Target, ribosome-binding factor A from Bacteroidota: MDSVRQQKVSALIKRELATIFLDVAKSKLGGAFITVTQVRVTSDMSLARVYLSLFVKGEKEELLNQVKEIKGYIRGVLGKRLAKDLRKIPDLQFYIDDSLDYAAEIDRLLK

Starting binder, a nanobody: QVQLVESGGGLVQPGRSLRLSCAASGYSISFLLMAWYRQAPGKQRELVASIFPDGSAAYADSVKGRFTISRDNGKNTVYLQMNSLKPEDTAVYYCNVLFQDYWGQGTQVTVSS

A model of the two together, with the target as the first chain:
Amino acid sequence: MDSVRQQKVSALIKRELATIFLDVAKSKLGGAFITVTQVRVTSDMSLARVYLSLFVKGEKEELLNQVKEIKGYIRGVLGKRLAKDLRKIPDLQFYIDDSLDYAAEIDRLLK
Amino acid sequence: QVQLVESGGGLVQPGRSLRLSCAASGYSISFLLMAWYRQAPGKQRELVASIFPDGSAAYADSVKGRFTISRDNGKNTVYLQMNSLKPEDTAVYYCNVLFQDYWGQGTQVTVSS
């Protein structure tokens, strides 16, 4: 179970990454819809594991590789946005989250 | 900087129509799942309608047949056409990218005799 501090940092990173992906989706990633479903930071705050649901018709691993290629840019933007909140930004690792079914979740929310 | 701005709300009598607009800046909506939510006083925010990049849409049961979500990617804008408005539609309406956790000011819709 993550500490309260880990949960707060994870929420901050998740919120900012969601908007960063909107910002870069067309210009750097070819117009992909990316949902950040979970962020888990390690107890020493050195690493954030970032889970992504990828809404694409093509190969998800190709999009994931493109995300990894721009990790330095993403981390740089994240660091600037969270400079007031965090003394240093964790390193980022990205993973595919296949558990989100967009249509099913939309149906659930519409009830 | 990325931004969504809602507009088009107002005070109307029951049975009338309003068209809400949601203008996006700082990013393109053309490949995104976009949504309208609403929040009535004392209630939690609820999803009202969503629209996929291909234009297919889904609606809450309470608004089916009365509301239509649409998108104009050339104007980077999402719309909610609200027909046959009822007092229970009174709420602040918000647009967002589906599953985002930040919110603008919204636009107030009040349906009253």

The site combines a helical stretch of the target, from Arg15 to Lys26, with the loop residues Phe33 and Phe55 and the helix running from Tyr102 to Leu110. Numbering is sequential along each chain and follows no antibody scheme. All structures here are computed, and the effects on binding are estimates that no experiment has tested. The starting nanobody is the first baseline.

## Design 1: positions 33 and 98

Glutamine in place of the binder's Leu33, with valine in place of Leu98, gives a far poorer predicted binder. Leu33, in CDR1, rests against the target's Phe33, Phe55 and Tyr102, while Leu98, in CDR3, meets target Ile106. The variant has no reliable pose. A polar amide may be ill suited to those aromatic surroundings.

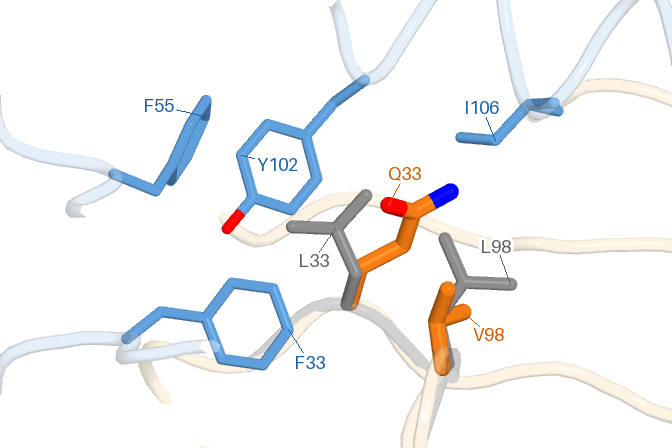
Gln33 and Val98 are overlaid on the baseline pose near target Phe33, Phe55, Tyr102 and Ile106, with old side chains gray, new ones orange and target residues blue. Each close-up shows one of several predicted models, with close polar atoms joined by dashes; the text counts only contacts that most of the models share.

## Design 2: positions 28 and 33

With proline in place of Ser28 and tyrosine in place of Leu33, the nanobody is a much poorer predicted binder. Ser28 lies against target Lys26 in the baseline, but the variant cannot be placed with confidence. Proline may constrain CDR1, or tyrosine may crowd the target's three rings.

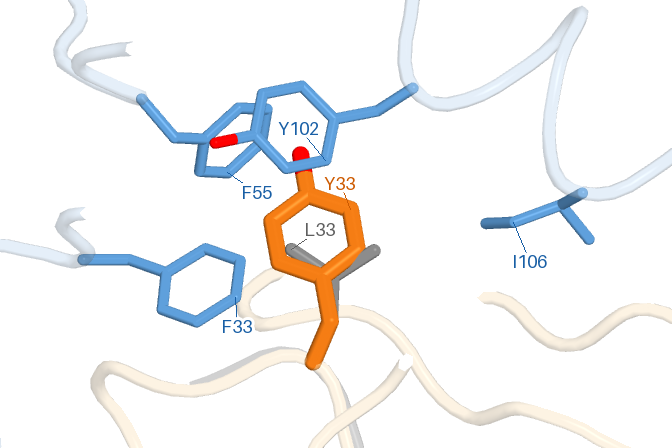
Tyr33 is overlaid near target Phe33, Phe55 and Tyr102.

## Design 3: positions 97 and 101

Isoleucine in place of Val97 and lysine in place of Asp101 make a far poorer predicted binder. In the baseline CDR3, Val97 contacts target Leu22 and Phe33, and Asp101 forms a salt bridge with target Arg15. No dependable pose emerges, perhaps because lysine sets like charges together or isoleucine needs more room.

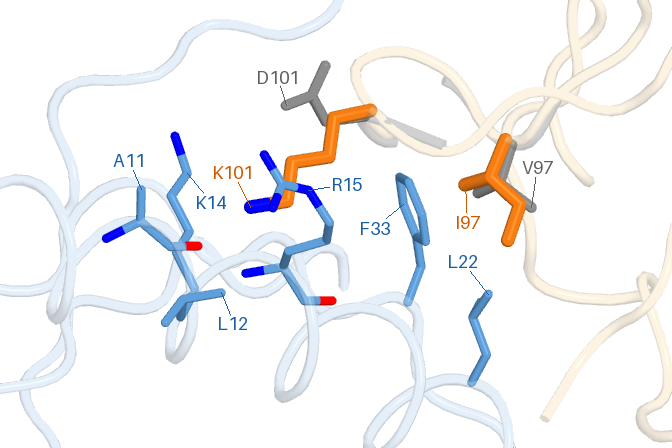
Ile97 and Lys101 are overlaid near target Arg15, Leu22 and Phe33.

## Design 4: positions 26 and 58

Serine in place of Gly26, with lysine in place of Ala58, yields a better predicted binder. Position 26 only grazes target Asp23, before and after. In CDR2, Ala58 hardly reaches the target, whereas Lys58 lies along its Ile106 and forms a salt bridge with its Asp107. The binder's Gln100 and Tyr102 also gain contacts with target Leu22 and Arg15, respectively. The charge pair is the likeliest explanation, though it is not tested alone. Both edits enter the baseline.

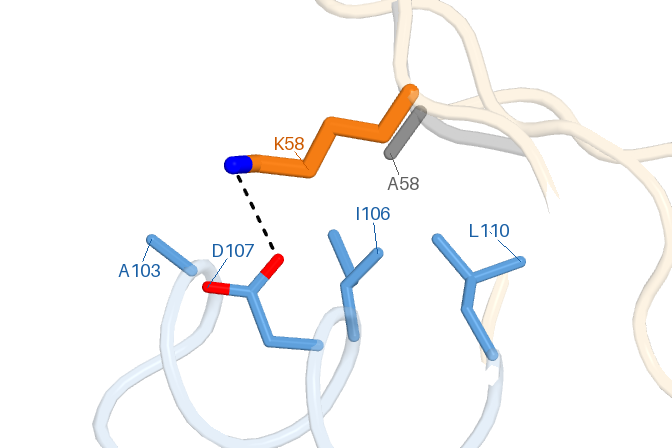
Lys58 is shown with target Ala103, Ile106, Asp107 and Leu110.

## Design 5: positions 28 and 98

Glutamate in place of Ser28 and valine in place of Leu98 produce a better predicted binder. Ser28 by now only brushes target Lys26, but the longer, acidic Glu28 forms a salt bridge with it, a plausible source of the gain. Val98 keeps leucine's contact with target Ile106. The binder's Leu33 and Leu47 also reach Ile106, and its Phe52 trades target Phe55 for Tyr102. Both edits carry forward, which casts suspicion on glutamine in design 1.

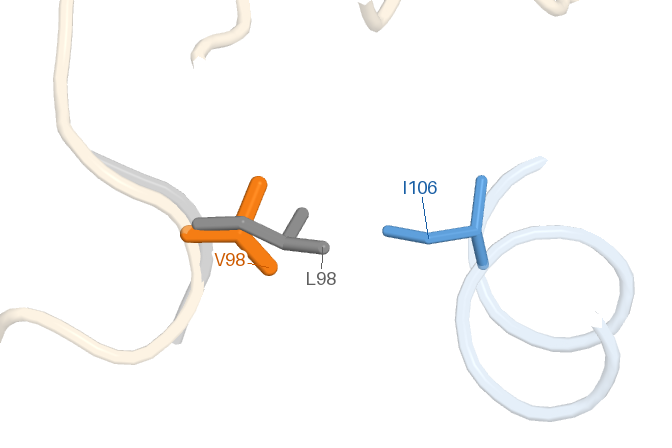
Val98 is shown against target Ile106.

## Design 6: positions 31 and 50

A far poorer predicted binder results from valine in place of Phe31 and asparagine in place of Ser50. The ring of Phe31, in CDR1, covers target Ala25, Gly31 and Ala32, while Ser50, in CDR2, skims target Ile106. The variant's placement is uncertain. Valine may be too short to cover those small residues.

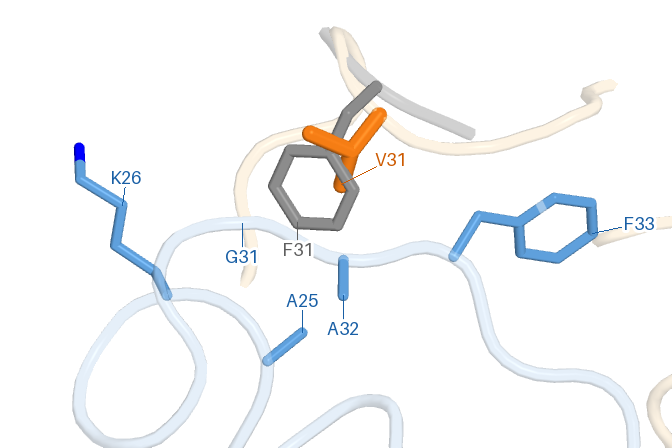
Val31 is overlaid near target Ala25, Gly31 and Ala32.

## Design 7: positions 98 and 100

Leucine in place of Val98, with arginine in place of Gln100, gives a much poorer predicted binder. Gln100, in CDR3, contacts target Ala18 and Leu22 and hydrogen-bonds to the Ala18 backbone. The variant finds no convincing pose. Since earlier baselines accommodate Leu98 against target Ile106, the long, charged arginine is the likelier problem.

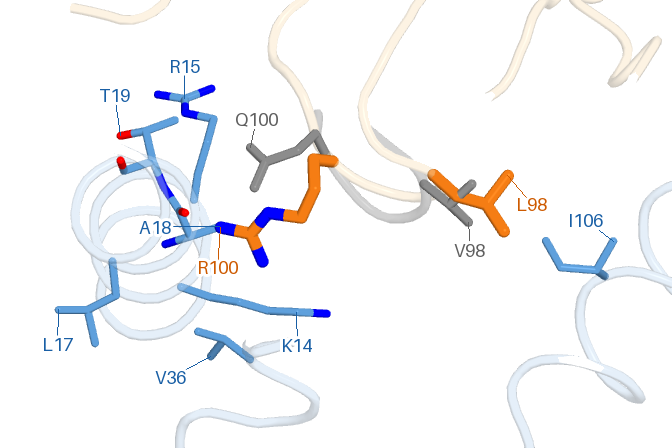
Leu98 and Arg100 are overlaid near target Arg15, Ala18 and Ile106.

## Design 8: positions 97 and 99

With tyrosine in place of both Val97 and Phe99, the design is a far poorer predicted binder. Val97 sits against target Leu22 and Phe33, and Phe99 against target Thr35, Leu100, Tyr102 and Glu105. Both side chains grow and gain a hydroxyl, so crowding may explain why no reliable pose forms.

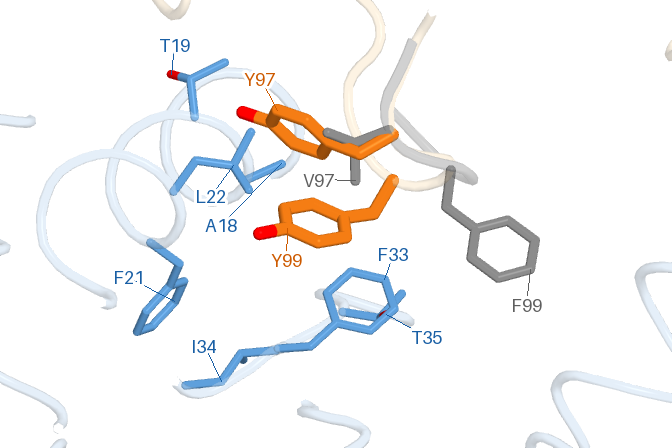
Tyr97 and Tyr99 are overlaid near target Leu22, Phe33 and Thr35.

## Design 9: positions 100 and 102

Arginine in place of Gln100 and leucine in place of the binder's Tyr102 make a much poorer predicted binder, with no trustworthy pose. The baseline tyrosine contacts target Arg15 and Thr19 and hydrogen-bonds to Glu16. Leucine's side chain cannot make such a bond, and arginine may again fit badly beside target Ala18.

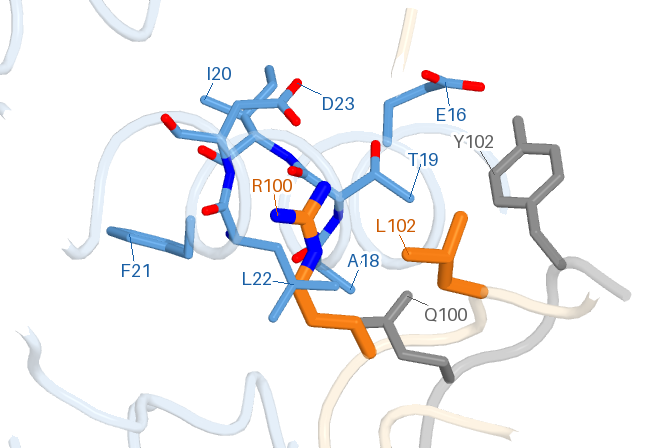
Arg100 and Leu102 are overlaid near target Glu16, Ala18 and Thr19.

## Design 10: position 33

Isoleucine in place of Leu33 gives a better predicted binder. It keeps leucine's contacts with target Phe33, Tyr102 and Ile106 and adds Phe55, while the binder's Val98 gains target Phe33. Other contacts lapse, including Gln100's hydrogen bond, Phe52's contact with target Tyr102 and Lys58's with target Ile106. The two isomers are alike in size and hydrophobicity, so the gain probably comes from shape. Ile33 joins the baseline.

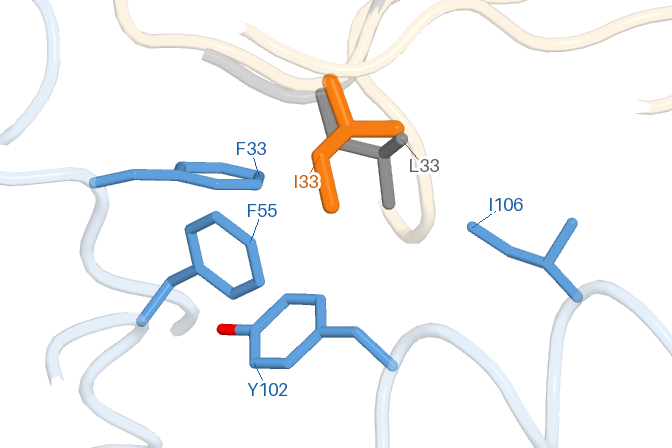
Ile33 is shown among target Phe33, Phe55, Tyr102 and Ile106.

## Design 11: positions 31 and 100

Serine in place of Phe31, with arginine in place of Gln100, is a far poorer predicted binder whose pose is unresolved. Gln100 now scarcely meets target Ala18, whereas Phe31 still covers target Ala25, Gly31 and Ala32. Losing that nonpolar cover may be costly, though arginine remains a suspect.

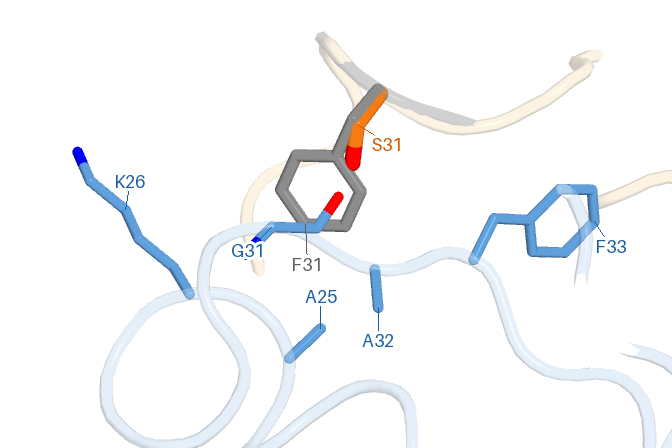
Ser31 is overlaid near target Ala25, Gly31 and Ala32.

## Design 12: positions 50 and 101

Alanine in place of Ser50 and asparagine in place of Asp101 yield a much poorer predicted binder, again without a dependable pose. In this baseline, Ser50 only brushes target Ile106, and Asp101 only brushes target Arg15. Such faint contacts do not explain the loss.

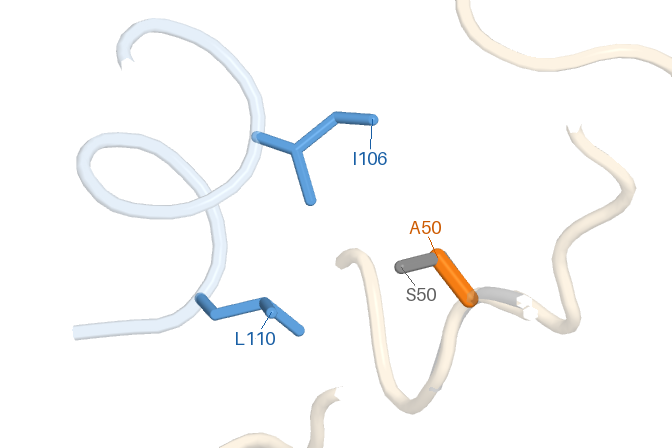
Ala50 is overlaid near target Ile106 and Leu110.

## Design 13: position 31

Histidine in place of Phe31 makes a far poorer predicted binder. His31 leaves target Ala25, Gly31 and Ala32 and just grazes target Asp97, suggesting a shifted pose. The binder's Lys58 also loses target Ala103, and its Tyr102 loses target Thr19. Together with the valine and serine designs, this single edit suggests that the position needs a ring that is both large and nonpolar.

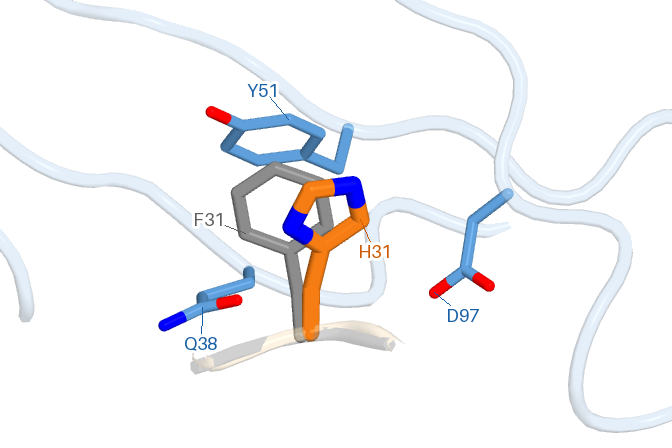
His31 is shown near target Gln38, Tyr51 and Asp97, with the old binder overlaid on the new pose.

## Design 14: positions 53 and 58

With serine in place of Pro53 and glutamate in place of Lys58, the nanobody is a much poorer predicted binder. Pro53, in CDR2, rests on target Phe55, and Lys58 contacts target Ala103 and Leu110 while pairing with Asp107. The variant cannot be placed reliably. Glutamate would probably repel Asp107, and serine may loosen the loop.

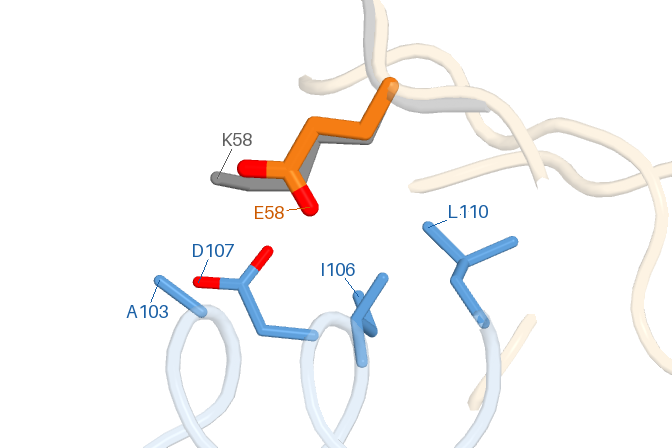
Glu58 is overlaid near target Ala103, Asp107 and Leu110.

## Design 15: positions 99 and 102

Tyrosine in place of Phe99 and asparagine in place of the binder's Tyr102 give a far poorer predicted binder. Tyr99 retains the contacts with target Leu100, Tyr102 and Glu105 and adds Thr35. Asn102 hydrogen-bonds to target Thr19 but gives up the ring's packing against Thr19 and Leu22. That lost surface may outweigh the new bond, or the hydroxyl of Tyr99 may be costly to bury.

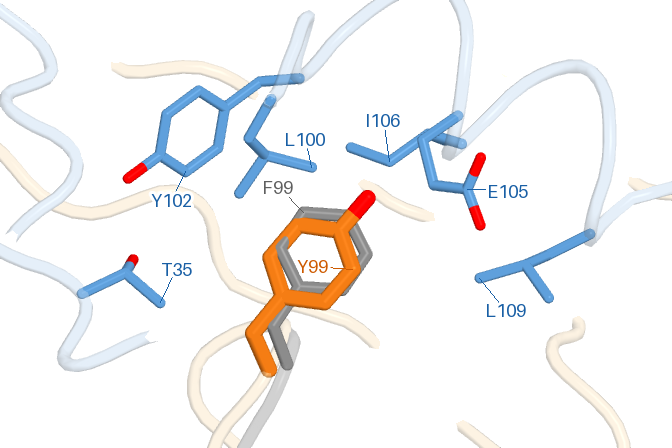
Tyr99 is shown with target Thr35, Leu100, Tyr102 and Glu105.

## Design 16: positions 50 and 52

Tryptophan in place of Ser50, with tyrosine in place of Phe52, produces a much poorer predicted binder with no convincing pose. Ser50 skims target Ile106, and Phe52 lies against target Phe55, Ala103 and Ile106. The bulky indole may not fit, or the added hydroxyl may disfavor this nonpolar patch.

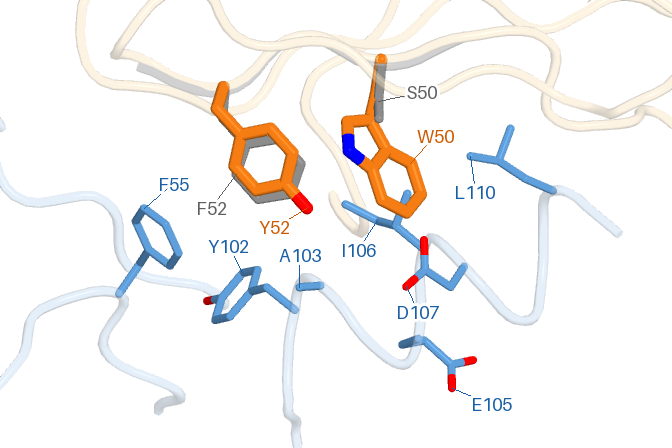
Trp50 and Tyr52 are overlaid near target Phe55, Ala103 and Ile106.

## What the target favors

Design 10 is the best overall. It carries Ser26, Glu28, Ile33, Lys58 and Val98, and is a far better predicted binder than the start, with a confidently modeled interface.

Final sequence: QVQLVESGGGLVQPGRSLRLSCAASSYEISFLIMAWYRQAPGKQRELVASIFPDGSAKYADSVKGRFTISRDNGKNTVYLQMNSLKPEDTAVYYCNVVFQDYWGQGTQVTVSS

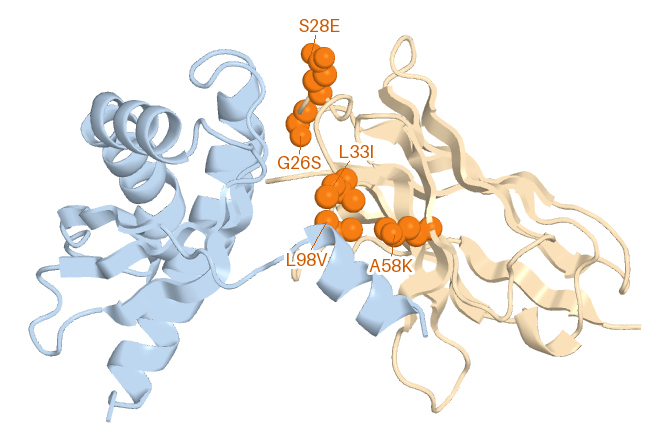
The final complex is shown with the target pale blue, the binder pale orange and the changed side chains as orange spheres.

The predictions favor a hydrophobic center flanked by complementary charges. Compact aliphatic side chains at binder positions 32, 33, 97 and 98 cover the target's Leu22, Phe33, Phe55 and Ile106. Around them, the binder's Tyr27, Phe31, Leu47, Phe52, Pro53, Phe99 and Tyr102 extend the packing. At the edges, an acid at position 28 pairs with target Lys26, and a base at position 58 with target Asp107.

The firmest preferences, each from a single edit, are isoleucine over leucine at 33 and phenylalanine over histidine at 31. Paired edits argue more tentatively against polar or bulky replacements in the center, arginine at 100, charge reversal at 58 or 101, changes to Ser50 and loss of the ring at 102.